Researcher: The target is a DUF5082 family protein from Bacillus, possibly a single domain of it.

Target sequence: MIWEKTVLYGLQGTLLIKKQQLEQLKNCQTELEADKKEFDDSKDSIKKPELSPTTWQGSLADSFKNVRSDMKTAYNDICGKQLNEVFKQLKEKISSLNDDIDSLGKDISSLKTKIEKLEKEEREARR

Starting minibinder: MEEKLEEKAEELEDAYEDIVEIVEEGKEKDDDDDDLDDMLEDLKEIVRFAERIVRKVAEMFSI

Predicted complex (target, then binder):
């Protein structure tokens, strides 16, 4: 019975840690979704303004256009490919934690029932 | 993926710094372009946004 109670305390501690991790990940998900929305609202800023061709000419205007194009490419890669992969991994981690929490809950319930049975058997044997 | 995201955020910041230099050089010829100043501020916020995302992804990996 000491072994079963020791295992129970370990499982309960692990469950609390998993629940804390789940809450932290859900908060990260919510914040990242808000950041993506703010980003999507700002995506046109890279395209504006166009340089006046009568004011800006030559290599300076060419450099500006090239650097803005590079910035747009990096920006779009972050917003699309990189963020999509982050959200995918975040969803997978949350699902894994939910499965762990469910499994621990079942193991804890089964072990509590075993402990209750063992305690009842000890009481009856002392009668 | 965290490394790739960080590389792209650095590319974005470097590009922003380059654009700032180009605009300041152009302003020596014509300093009356409020639209370019507004653009620089918007691009600065985009760089700050990318840095926030890098930090949040790093937080996610620590959990």
């Amino acid at each position: 019975m000491i072994w079963e109670k020791t295992v129970l305390y370990g499982l309960q501690g692990t469950l609390l840690i998993k629940k804390q991790q789940l809450e932290q990940l859900k908060n990260c998900q919510t914040e990242l979704e808000a950041d993506k929305k703010e980003f999507d609202d700002s995506k046109d800023s890279i395209k504006k303004p166009e340089l006046s061709p009568t004011t800006w000419q030559g290599s300076l205007a060419d450099s500006f256009k090239n650097v803005r194009s590079d910035m747009k490419t990096a920006y779009n890669d972050i917003c699309g490919k990189q963020l999509n992969e982050v959200f995918k991994q975040l969803k997978e981690k949350i699902s894994s934690l939910n499965d762990d929490i469910d499994s621990l809950g079942k193991d804890i319930s089964s072990l509590k029932t075993k402990i209750e049975k063992l305690e009842k058997e000890e009481r009856e044997a002392r009668r | 993926m965290e490394e790739k995201l960080e590389e792209k955020a650095e590319e974005l910041e470097d590009a922003y710094e380059d654009i700032v230099e180009i605009v300041e050089e152009g302003k020596e010829k014509d300093d009356d372009d409020d639209d370019l100043d507004d653009m620089l501020e918007d691009l600065k916020e985009i760089v700050r946004f990318a840095e926030r995302i890098v930090r949040k992804v790093a937080e996610m990996f620590s959990i």

Modeller: Everything said here about structures and binding comes from computational prediction rather than measurement.

Researcher: The first round is I46->V, in the binder's second helix. The isoleucine rests against the target's own I46 and Y75. What happens?

Modeller: The modelled interaction is essentially unchanged, so the starting sequence remains the working design. Valine keeps target Y75 and trades I46 for F39, suggesting that either branched hydrophobic residue suits this spot.

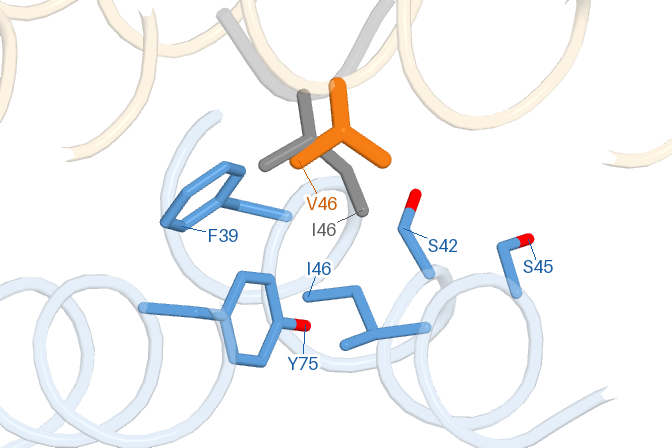
Binder I46->V near target F39, I46 and Y75, with the old side chain gray, the new one orange and target residues blue. These views use one predicted model apiece and draw its polar contacts as dashes; the text goes by what most predictions agree on, which may be fewer bonds.

Researcher: What about F61->E? That phenylalanine, near the binder's C-terminus, only grazes target Q89.

Modeller: This is expected to enhance affinity, and E61 enters the working design. Glutamate merely brushes target K93, so its own contacts explain little. Exchanging a little-used aromatic ring for an acid near a lysine may be favorable.

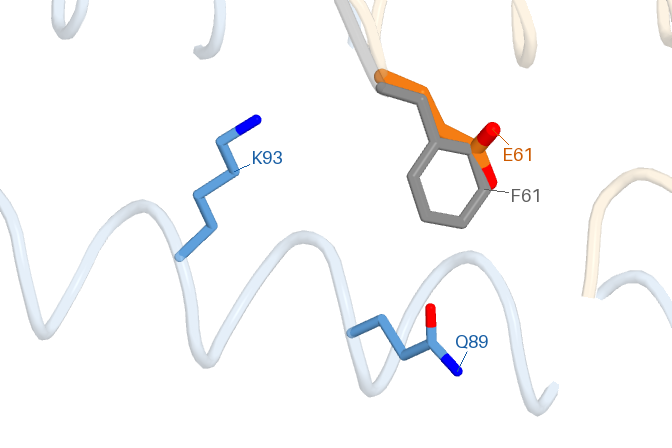
F61->E beside target Q89 and K93.

Researcher: Next is L12->F/A15->L/K56->R/V57->I. In the first helix, L12 touches target F39, M71, A74 and Y75, and A15 touches M71. In the second, K56 lies along target C28, E31 and L32, pairing with E31, while V57 meets L32 and V86.

Modeller: Predicted affinity hardly moves, and none is kept. F12 exchanges target F39 and A74 for I46, L15 adds V67 and D70, R56 adds a salt bridge to D35 but leaves C28, and I57 loses L32. Gains and losses may cancel.

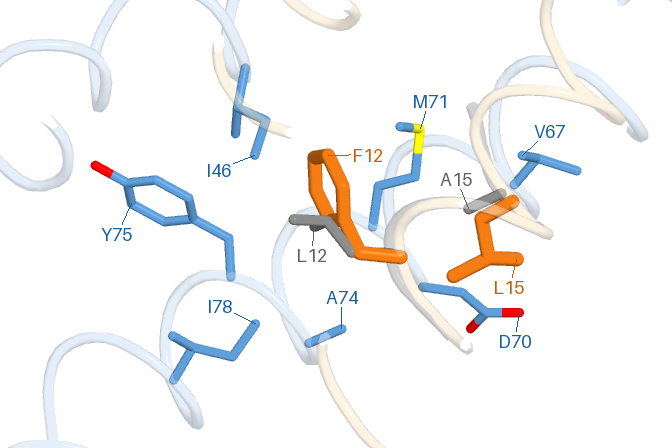
L12->F and A15->L with target I46, V67, D70, M71 and Y75.

Researcher: And M39->I/D42->Y, in the second helix? The methionine contacts target K48, P49 and F64, and the aspartate contacts S45.

Modeller: The modelled interaction stays level, leaving the working design as it is. I39 swaps target K48 for L51, and Y42 moves from S45 to P49. The packing around this target loop seems rearranged without being improved.

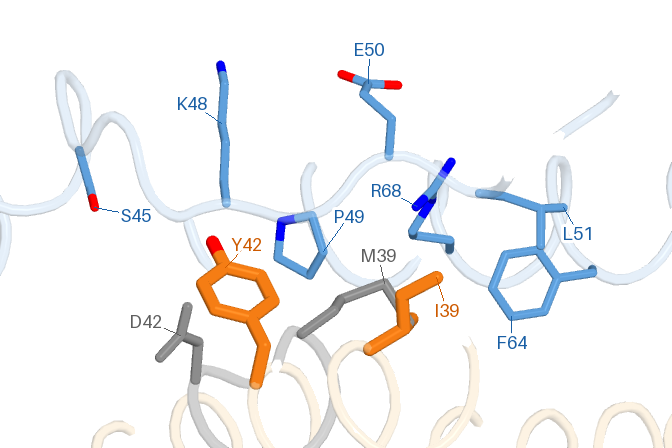
M39->I/D42->Y around target S45, K48, P49, L51 and F64.

Researcher: Further along that helix comes F49->I/I53->M. F49 sits against target E38 and F39, and I53 against D35, F39 and L83.

Modeller: The modelled interaction gets stronger, and both are carried forward. I49 retains the ring's partners, while M53 adds target L32. A longer, flexible methionine may fill this largely hydrophobic patch better, though its contribution can't be separated from its neighbor's.

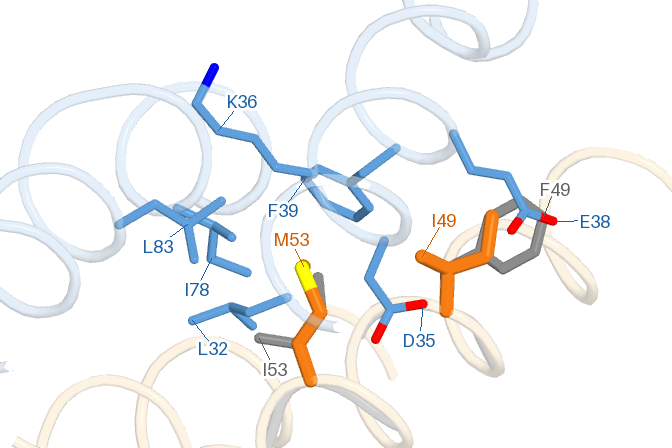
F49->I/I53->M facing target L32, D35, E38, F39 and L83.

Researcher: How does Y16->L/E61->T fare? Y16 scarcely reaches target M71, and E61 scarcely reaches K93.

Modeller: The pair is expected to reduce affinity and is dropped. Both new residues are just as peripheral, so direct contacts don't explain it. Losing the charge at 61, or tyrosine's support within the binder, might matter.

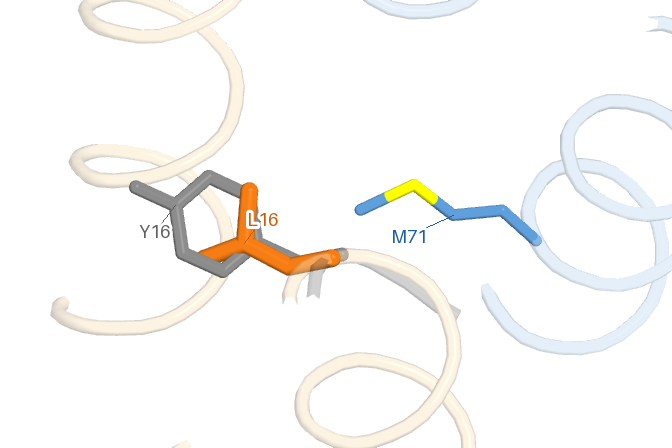
Y16->L near target M71.

Researcher: Take M1->L/K8->I/A15->V/L36->M. M1 touches target V86 and Q89. K8 runs along target D77, I78 and Q82, with a salt bridge to D77. A15 meets target M71, and L36 meets P49 and W56.

Modeller: The modelled interaction gets much weaker, so all are discarded. I8 adds target A74 but cannot pair with D77. L1 shifts from target V86 to E85, V15 adds V67 and D70, and M36 adds F64. The missing salt bridge is a plausible cause, as is valine's poor helix propensity, but neither is isolated.

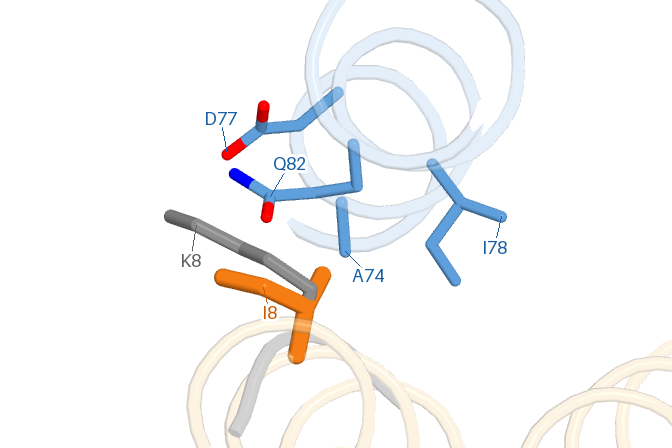
K8->I with target A74, D77, I78 and Q82.

Researcher: What of D42->N/A50->G/R52->E/I63->K? D42 contacts target S45, A50 grazes F39, and R52 forms salt bridges with D35 and E38. The terminal I63 lies against target Q21, Q24 and L25, its backbone hydrogen-bonded to Q21.

Modeller: Together they are expected to reduce affinity, and the working design stands. E52 loses the salt bridges and puts an acid near target acids. K63 keeps only target Q24, N42 slips back from S45, and G50 still just skims F39. Charge reversal, lost terminal packing and a helix-loosening glycine could all contribute.

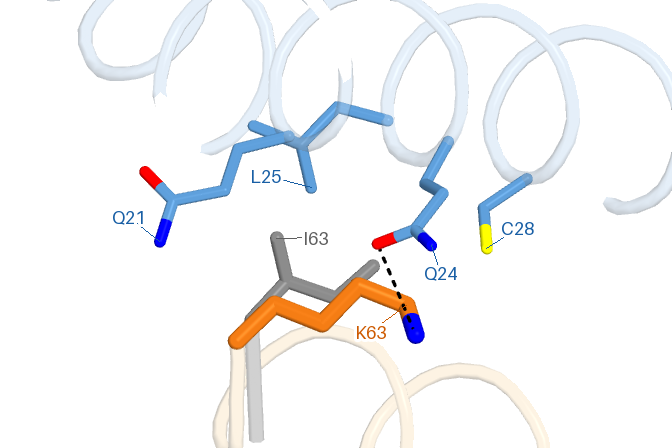
I63->K beside target Q21, Q24 and L25.

Researcher: Back in the first helix is L12->K/I22->L. L12 nestles among target F39, M71, A74 and Y75, and I22 among W56, L60, S63, F64 and V67.

Modeller: Here the modelled interaction gets far weaker, and neither stays. K12 touches only target A74 and I78, L22 holds only V67, and binder K8 loses its salt bridge. A charge probably suits the hydrophobic site at 12 poorly, although leucine's different shape at 22 may share the cost.

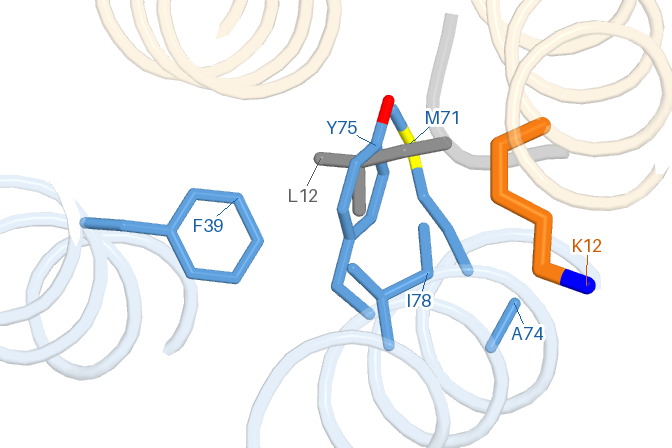
L12->K amid target F39, M71, A74, Y75 and I78.

Researcher: Consider L5->I/I22->T/I49->V/E61->D. L5 contacts target I78, I22 sits in that same patch around F64, I49 meets E38 and F39, and E61 brushes K93.

Modeller: No clear change in affinity is predicted, so they aren't adopted. I5 adds target Q82 and L83, T22 keeps just S63 and F64, and V49 and D61 retain their predecessors' partners. Reduced packing at 22 is tolerated in this combination, which points tentatively to K12 as the previous round's larger problem.

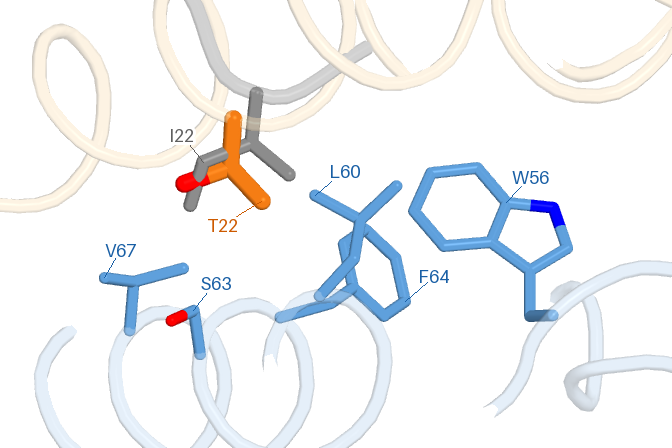
I22->T with target W56, L60, S63, F64 and V67.

Researcher: What does L36->F do alone? The leucine, early in the second helix, leans on target P49 and W56.

Modeller: It leaves the modelled interaction about where it was, and leucine stays. The ring additionally reaches target L51, T55 and F64. There is apparently room for bulk here, but touching more of the target brings no evident benefit.

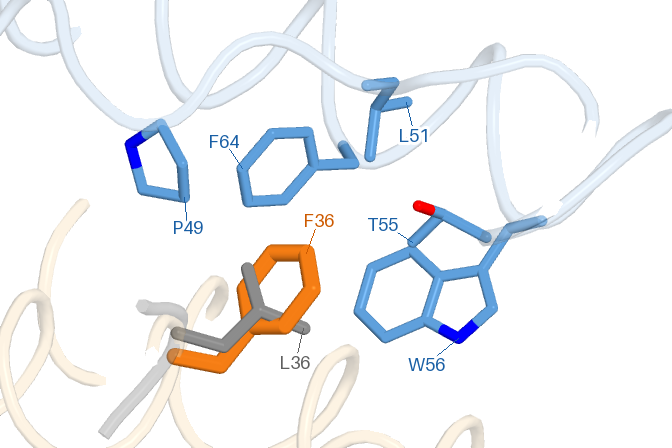
L36->F among target P49, L51, T55, W56 and F64.

Researcher: Then L5->Q/L43->I. L5 rests on target I78, and L43 on target I46 and M71.

Modeller: A weaker modelled interaction results, so both leucines remain. Q5 leaves target I78 and makes a hydrogen bond to Q82 involving the backbone, while I43 keeps only M71. The polar contact probably fails to repay the hydrophobic packing lost across the pair.

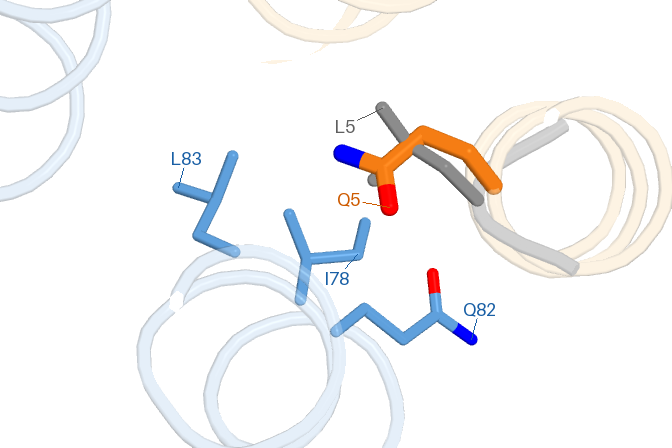
L5->Q near target I78, Q82 and L83.

Researcher: And K8->R? The lysine pairs with target D77 and lies against I78 and Q82.

Modeller: Expected affinity is much the same, and lysine is retained. Arginine preserves the salt bridge and the contact with target I78, losing Q82. Either long, positive side chain seems to serve.

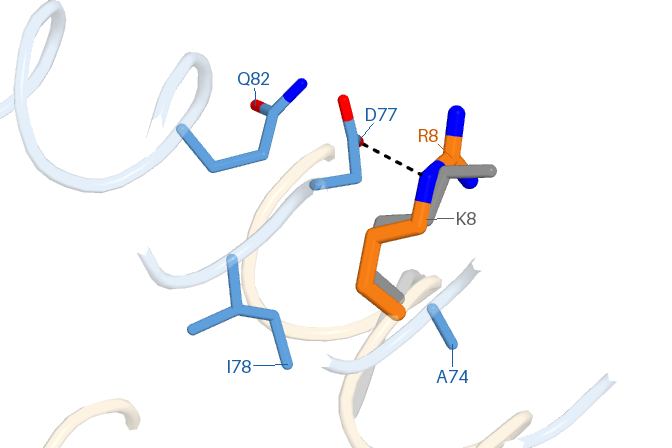
K8->R with target D77, I78 and Q82.

Researcher: Nearby is K4->N, where the lysine makes only glancing contact with target Q82.

Modeller: The modelled interaction holds steady, as does the working design. Asparagine is equally marginal to target Q82, so this position probably contributes little.

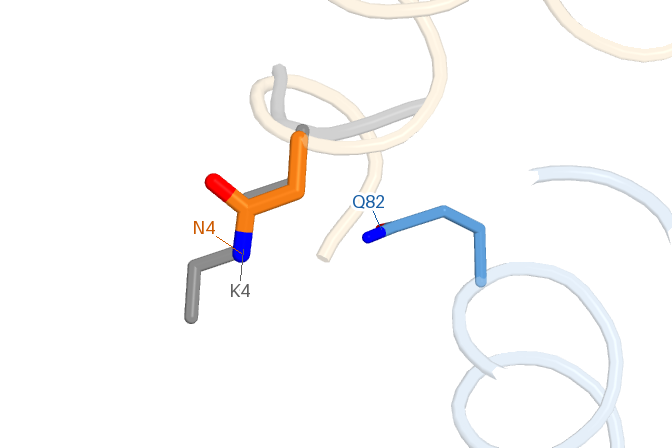
K4->N beside target Q82.

Researcher: How about I19->M/D31->L/K56->R/V57->T? I19 touches target V67, while D31, in the loop between the binder's helices, has no consistent partner. K56 contacts target C28, L32 and its salt-bridge partner E31, and V57 contacts L32 and V86.

Modeller: This set is expected to enhance affinity and joins the working design. M19 adds target F64 and R68. L31 settles against target T55 and W56, with a backbone hydrogen bond to W56. R56 bridges to both target E31 and D35, and T57 keeps only V86. Since R56 appeared earlier in a neutral combination, the new packing at 19 and 31 is an attractive explanation, though no replacement is isolated.

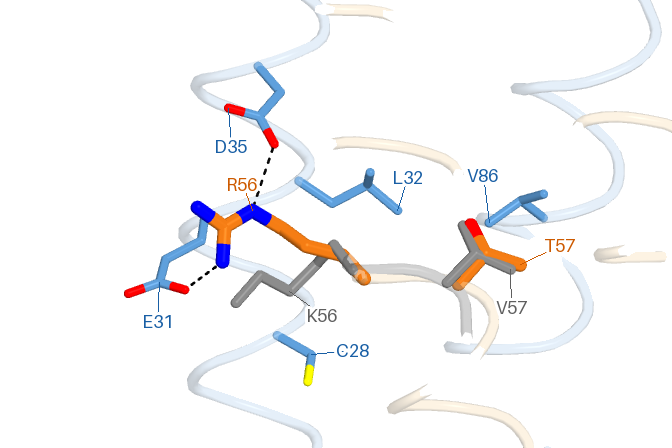
K56->R and V57->T with target C28, E31, L32, D35 and V86.

Researcher: What happens with E59->R/S62->A? E59 just skims target C28, and S62 has no stable contact.

Modeller: Predicted affinity is about equal, so neither is taken up. R59 forms a salt bridge to target E31, while A62 still has no partner. Binder R56 already pairs with that acid, which may limit the value of another arginine.

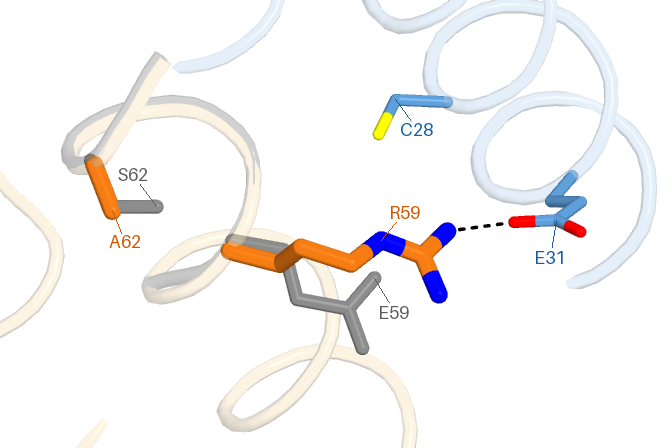
E59->R/S62->A with target C28 and E31.

Researcher: Which design comes out best overall?

Modeller: The one carrying I19->M/D31->L/F49->I/I53->M/K56->R/V57->T/F61->E. Its modelled interaction is far stronger than the starting design's, and the interface is predicted with confidence.

Final sequence: MEEKLEEKAEELEDAYEDMVEIVEEGKEKDLDDDDLDDMLEDLKEIVRIAERMVRRTAEMESI

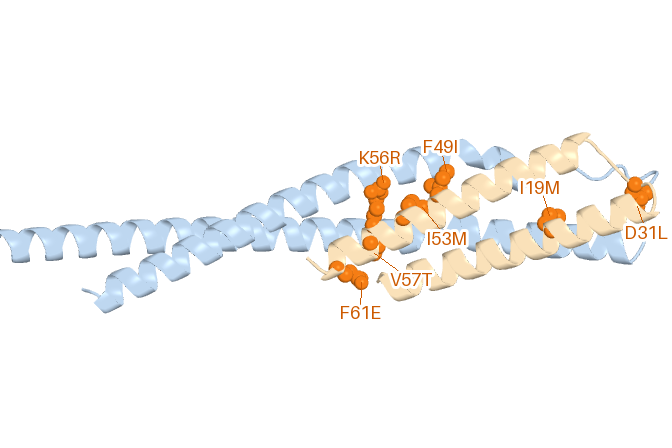
The whole final complex, with the target pale blue, the binder pale orange and side chains that differ from the start as orange spheres.

Researcher: So what does this target want from a binder?

Modeller: The predictions favor hydrophobic side chains along both helices. In the first, binder L5 covers target I78, L12 meets F39 and M71, and M19 and I22 cover F64 and V67. Binder L31, L36 and M39 engage the target's loop around P49 and W56. In the second helix, L43, I46, I49 and M53 follow the surface formed by target I46, M71, F39 and L32, and M60 and I63 finish against L25.

They also favor positive residues facing the target's acids: lysine or arginine at binder 8 for D77, and arginines at 52 and 56 for E31, D35 and E38. At the peripheral position 61, glutamate is preferred to phenylalanine.

The predictions argue against charged or polar residues at binder 5, 12 and 63, and against removing the positive charge at 8 or 52, though these warnings all come from combined replacements. Extra bulk at 36 or another salt bridge from 59 offers no predicted gain.